# Reading the interface of a minibinder for a GCN5 N-acetyltransferase

The surface this binder covers is a patch of strands and loops, largely hydrophobic with charged residues around it, on the N-acetyltransferase GCN5 from Clostridiaceae. The binder is a helical protein of 78 residues. Nothing here has been made or tested: structures and outcomes alike are computed.

Target sequence: MRIERNPKIDINELNDLLKTIGWGISSPKKLEDSLNLSWGWITVRDDLNNLIGFVQVLSDGIKHAYILRLLVHKDYQGKGIGTSLMKNLMELLDENNLSPVLLTKPSEESFYSKFGLSRSNNGFISLFKW

Starting binder: QEEEERLERLLQLLKLMFEDLLEQNGGFDSENFEENYEEFEQIFLDVFKEILRDEGYDPEEYEEYIRREFREFIEDYQ

A model of the two together, with the target as the first chain:
């Protein structure tokens, strides 16, 4: 398993990863534009160089980082890849003095709390690390 | 003027994050959106107000601005 920060990424490969979990980004242009506006991302690949994990960050580089699209390939779920992605992401943000923000479902709160993110509202929840 | 440009950048980033959240949850359709507009607006408003407060701004000063930006975001999204 190989973890990389900000590698060049193929939009088709990322879209294929999204399809394994039931998400369809129907507009490759929209996905490409999102990546071009991104501060960074982290990938995980298996030994055959397949893309199996991804997480994306938007930021102006000053204080806050918006965490998007934490993805783990359907066939690789339950193997700690999401935890590895988040650990590497939190290290990258700490190195750059950025405070993470994300929106998620309440059912995902316990996973993110392991990385020091905590709830700030009801409904769809925003998680911050101060 | 630099502050205004920075606030616009922060808001643009929030719009991108919110768009991703909506897509994860089945996207928008006009029937469900109308029933939930105030809920989604309140989430958007609460998040940006917290960001503004943490950045040293007075979030109440910006409430009407944020509500207008959310309305425009949703009109463009649909």

At the start, the binder's first helix lies across target L58, Y66, L68 and L103 and forms salt bridges with target K30, D60 and R69. Its second helix meets target K63, H64 and Y66. Each step makes one swap in the binder and is compared with the incumbent, the best design so far.

## The first helix and outlying positions

Q: Is L14Y predicted to strengthen binding to the target?

A: No, predicted binding stays about the same. Binder L14, in the first helix, only grazes target Y66, whereas tyrosine packs against it. Other contacts come and go, including a new hydrogen bond from binder D20 to the backbone of target R69, with no net benefit. The starting design remains the incumbent.

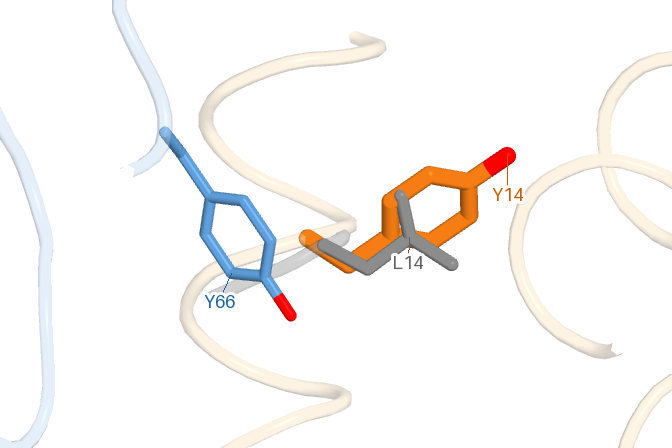
The L14Y swap beside target Y66, with the old side chain gray, the new one orange and target residues blue. These views use one predicted model apiece and draw its polar contacts as dashes; the discussion ignores those that don't recur across predictions.

Q: Would ordering Y77F be expected to give me a better binder?

A: No, an equivalent one is predicted. Binder Y77, in the third helix, brushes target K30, and phenylalanine makes no lasting contact. The hydroxyl seems dispensable, but the swap is not kept.

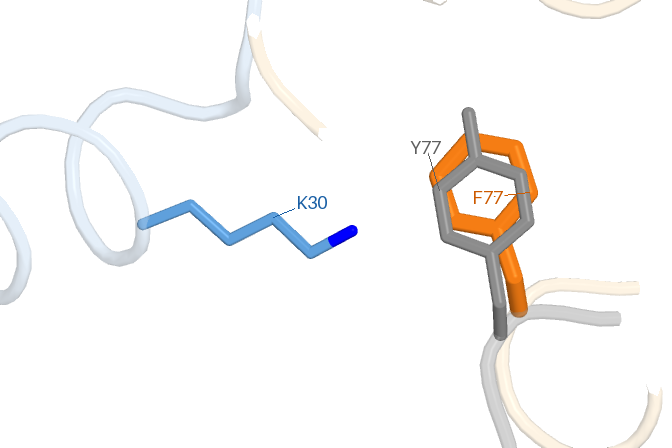
The Y77F swap with target K30.

Q: What consequence does Y37E have for modelled binding?

A: Essentially none. Neither residue holds a contact with the target from this spot in the second helix. Binder N25 gains a hydrogen bond to target K105, while binder E19 stops packing against target K30. The incumbent stands.

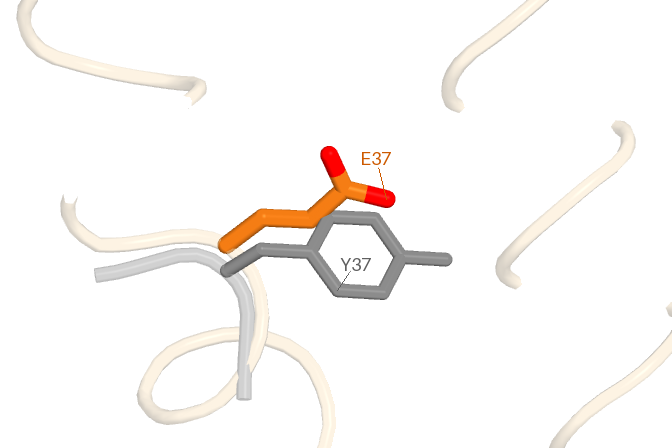
The Y37E swap, with no target residue near enough to draw.

Q: Can you tell me how predicted binding shifts, if at all, with L13F?

A: It shifts sharply upward. Leucine and phenylalanine, in the first helix, both rest on target L58, S59, D60 and Y66, so the larger aromatic ring probably fills the same site more fully. Binder L10 also settles against target Y66 and binder V47 against target L103, though packing on target L37 and K30 is lost. L13F joins the incumbent.

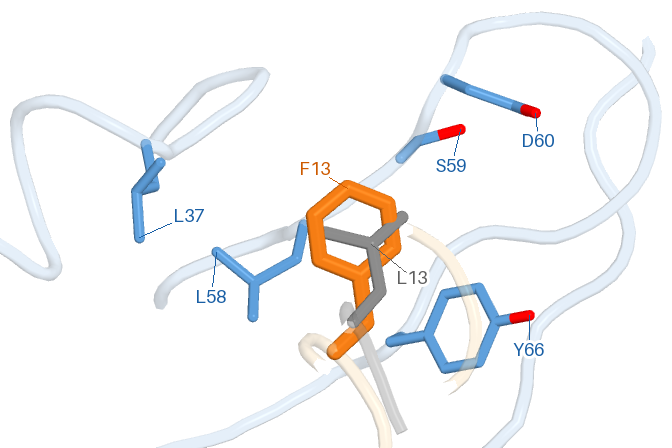
The L13F swap among target L37, L58, S59, D60 and Y66.

Q: Does L22V strengthen computed binding?

A: Yes, it does. Neither side chain, late in the first helix, touches the target steadily. Binder D20 gains packing on target W23, while binder F13 and D54 lose packing on target D60 and H64, respectively. These changes offer no clear explanation, and the effect may be indirect. The incumbent now carries L13F+L22V.

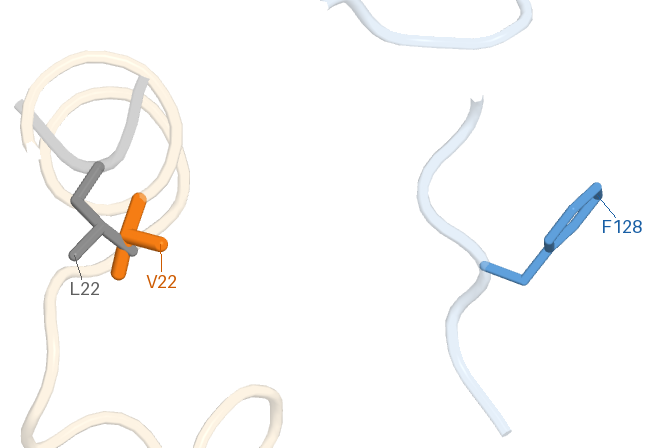
The L22V swap with target F128.

## The connecting loop and the flanks of the first helix

Q: Would F28E give me a better predicted binder than I have now?

A: No, a worse one. Position 28, in the loop after the first helix, has no stable target contact with either residue. Replacing a hydrophobic ring with a charge may unsettle the binder's own packing, but the interface does not show the cause. F28 stays.

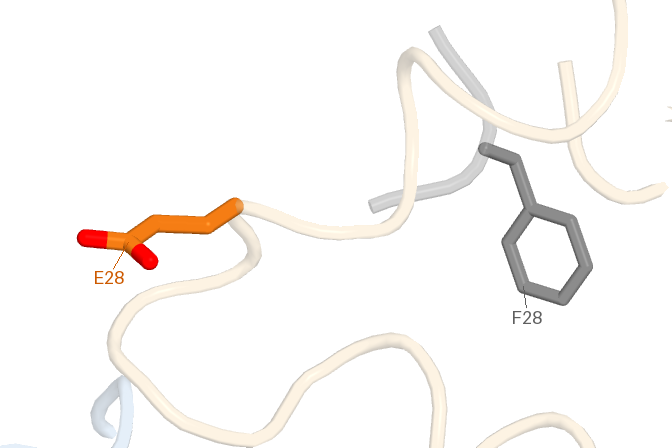
The F28E swap, with the old binder overlaid on the new pose and no target residue near enough to draw.

Q: What is E19W predicted to do to binding?

A: Binding becomes weaker. Binder E19, in the first helix, forms a salt bridge with target K30. Tryptophan cannot, and it only skims target S26 and R69. The binder shifts position, bringing its L21 and F40 onto target F124 and taking its D20 off target W23. The lost charge pair and added bulk are both plausible causes, and E19 is retained.

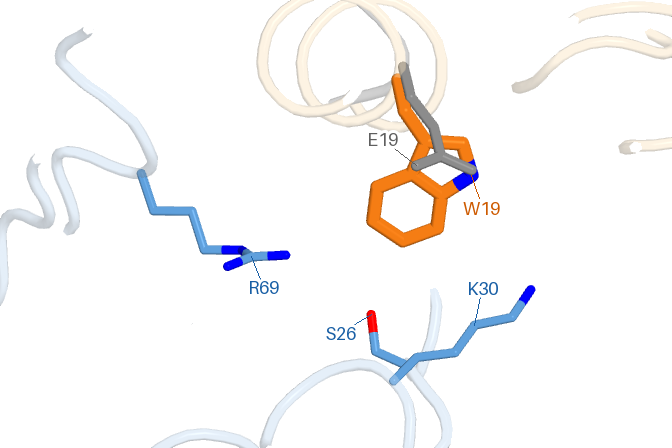
The E19W swap with target S26, K30 and R69.

Q: How does modelled binding shift, if at all, with R9L?

A: It doesn't shift appreciably. Binder R9, in the first helix, pairs with target D60 in the starting design but has no steady partner in the incumbent. Leucine just reaches D60, so little appears to be lost or gained. The swap is set aside.

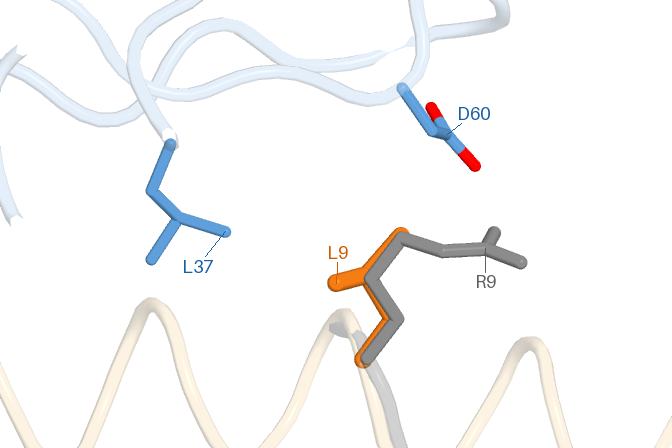
The R9L swap with target L37 and D60.

Q: Is D20R expected to strengthen binding?

A: No, predicted binding stays about level. Binder D20, in the first helix, packs on target W23 and L68 and forms a salt bridge with target R69. Arginine instead packs on L68 and R69 and hydrogen bonds to the backbone of target L68 and L103. Those bonds may offset the lost charge pair. The incumbent keeps D20.

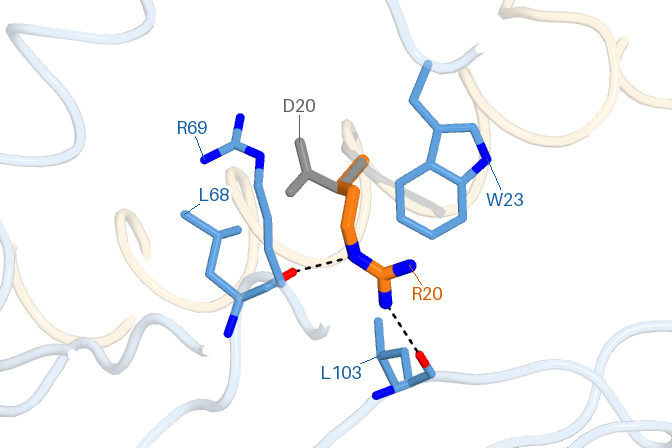
The D20R swap with target W23, L68, R69 and L103.

Q: Should I expect a better binder from ordering G27E?

A: No, a worse one is predicted. Neither residue at this loop position holds on to the target, and binder V47 loses its packing on target L103 despite gains elsewhere. Glycine allows backbone angles that glutamate disfavors, so the loop may need that freedom. G27 remains.

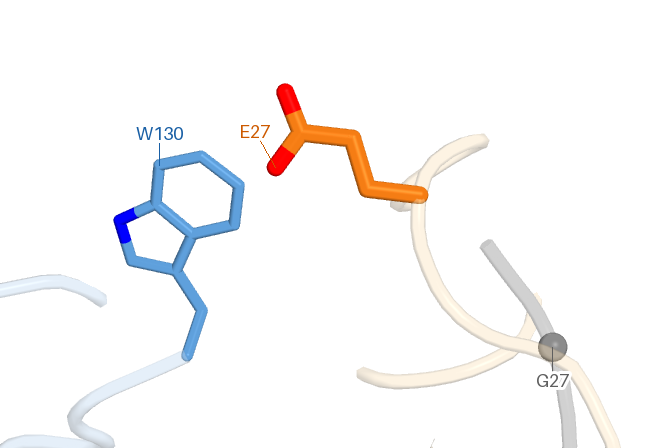
The G27E swap with target W130, the old binder overlaid on the new pose.

Q: What consequence does L10M have for computed binding?

A: Binding is practically unchanged. Binder L10, in the first helix, packs on target Y66, while methionine only lightly touches Y66 and D60. The position seems to tolerate a looser hydrophobic contact. The incumbent is unchanged.

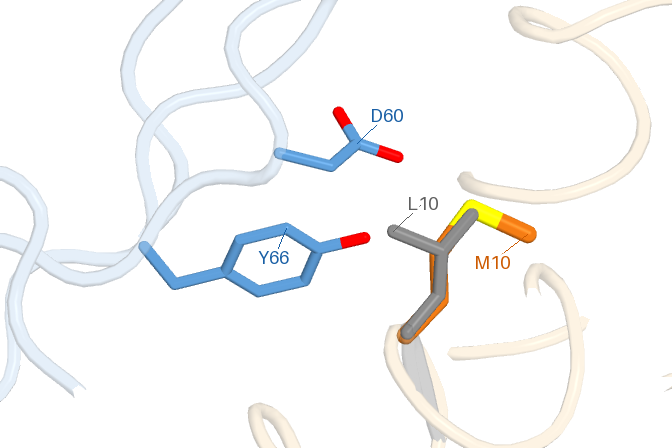
The L10M swap with target D60 and Y66.

## The second helix

Q: Could you tell me whether predicted binding shifts with E55S?

A: It shifts steeply downward. Binder E55 lies against target K63 and H64 and hydrogen bonds to H64. Serine scarcely reaches H64, which suggests it is too short to do either job. E55 stays.

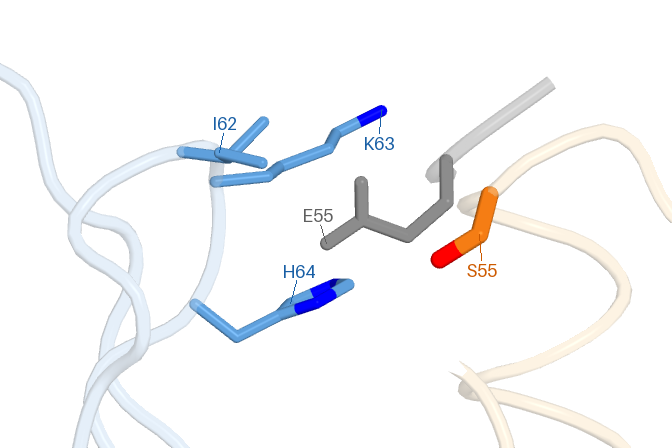
The E55S swap with target I62, K63 and H64.

Q: Does E39F strengthen binding in the prediction?

A: No, binding gets weaker. Neither glutamate nor phenylalanine finds a steady target partner here. Binder D20 gains packing on target R69, but the contacts leave the decline unexplained. The swap is dropped.

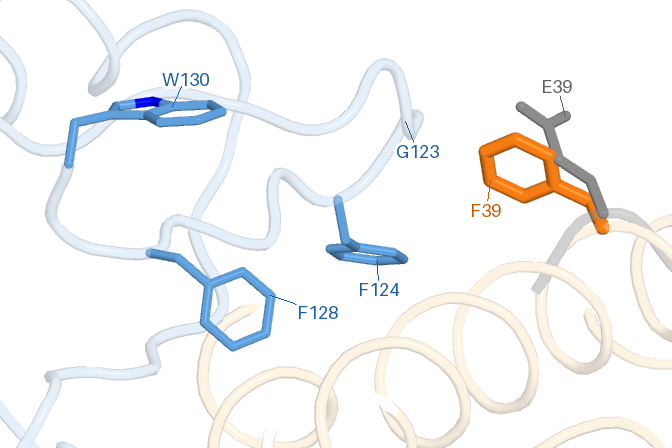
The E39F swap with target G123, F124, F128 and W130.

Q: Would ordering E55A get me a better predicted binder?

A: No, a much worse one. Alanine gives up all of the glutamate's contacts with target K63 and H64. Neighboring binder D54 picks up packing and a hydrogen bond with H64, apparently without making up the loss. The incumbent stands.

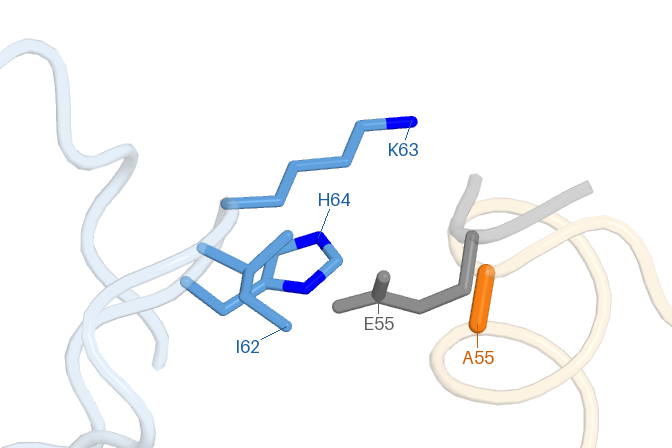
The E55A swap with target I62, K63 and H64.

Q: What effect is E55R computed to have on binding?

A: Binding becomes weaker, though less so than with serine or alanine. Arginine keeps the packing on target K63 and H64 and the hydrogen bond to H64. It adds a salt bridge with target D60, plus packing and a backbone hydrogen bond at target I62, while binder R6 loses its packing on I62. Length probably preserves part of glutamate's role, but a positive charge may sit poorly beside K63. E55 is retained.

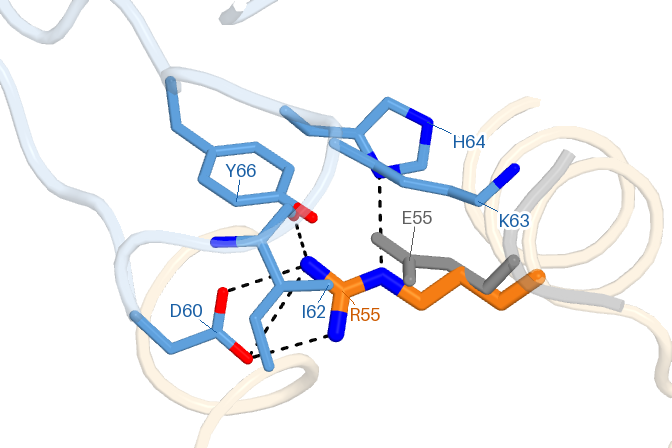
The E55R swap with target D60, I62, K63, H64 and Y66.

Q: Which way does modelled binding shift, if at all, with D54H?

A: It shifts downward. Binder D54 makes only glancing contact with target K63 and H64, whereas histidine packs on target H64 and W130. The added packing may be worth less than a negative charge near K63. D54 stays.

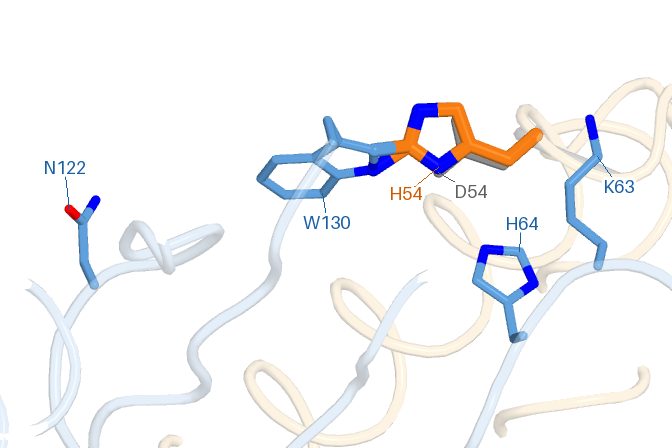
The D54H swap with target K63, H64, N122 and W130.

Q: Is D54N predicted to strengthen binding?

A: No, binding gets far weaker. Asparagine, similar in size to aspartate but neutral, only brushes target H64, Y66 and V101. Binder R6 loses its salt bridge with target D60 and its packing on target I62, and binder M17 comes off target V101. Both swaps at 54 remove the negative charge, which suggests that it matters despite the aspartate's faint contacts. The incumbent stands.

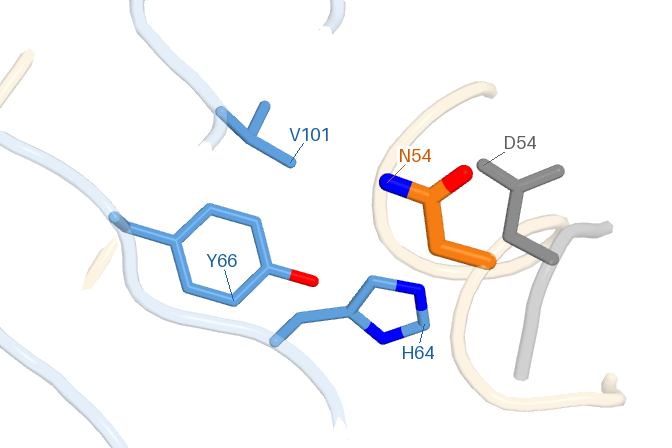
The D54N swap with target H64, Y66 and V101, the old binder overlaid on the new pose.

## The middle of the first helix

Q: Would F13N be expected to give me a better binder than I have now?

A: No, a far worse one is predicted. Binder F13 packs on target L58, S59 and Y66, and asparagine keeps only Y66. A small polar side chain likely leaves this largely hydrophobic site underfilled, consistent with phenylalanine outdoing leucine. F13 stays.

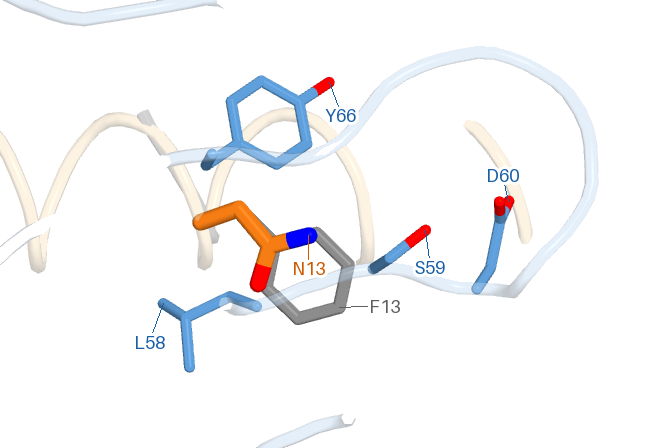
The F13N swap with target L58, S59, D60 and Y66.

## The whole interface

The best design overall is L13F+L22V. It is predicted to bind far better than the starting design, and its interface is modelled with confidence.

Final binder: QEEEERLERLLQFLKLMFEDLVEQNGGFDSENFEENYEEFEQIFLDVFKEILRDEGYDPEEYEEYIRREFREFIEDYQ

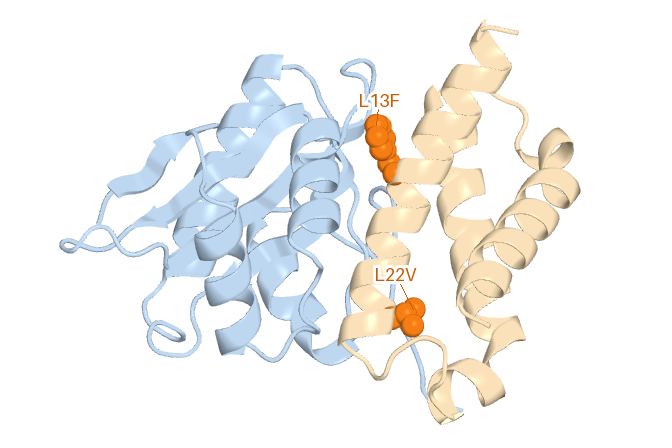
The final complex, with the target pale blue, the binder pale orange and the side chains that differ from the start as orange spheres.

For this target, the predictions favor a large hydrophobic side chain at binder position 13, against target L58, S59 and Y66, with phenylalanine the best of those tried. Binder M17, F18, L21, V47 and I51 extend the nonpolar face over target Y66, L68 and L103, though their roles are inferred from contacts alone.

Around that face, the predictions favor acidic residues: binder E55 reaching target K63 and H64, D54 beside it, and E19 paired with target K30. Valine is preferred to leucine at 22 for reasons the contacts do not reveal, while binder positions 9, 10, 14, 20, 37 and 77 each tolerate the one swap tried.

The predictions argue most strongly against a small polar residue at 13, a short side chain at 55 and asparagine at 54. They also disfavor tryptophan at 19, histidine at 54, arginine at 55 and, even without direct target contact, glutamate at 27 or 28 and phenylalanine at 39.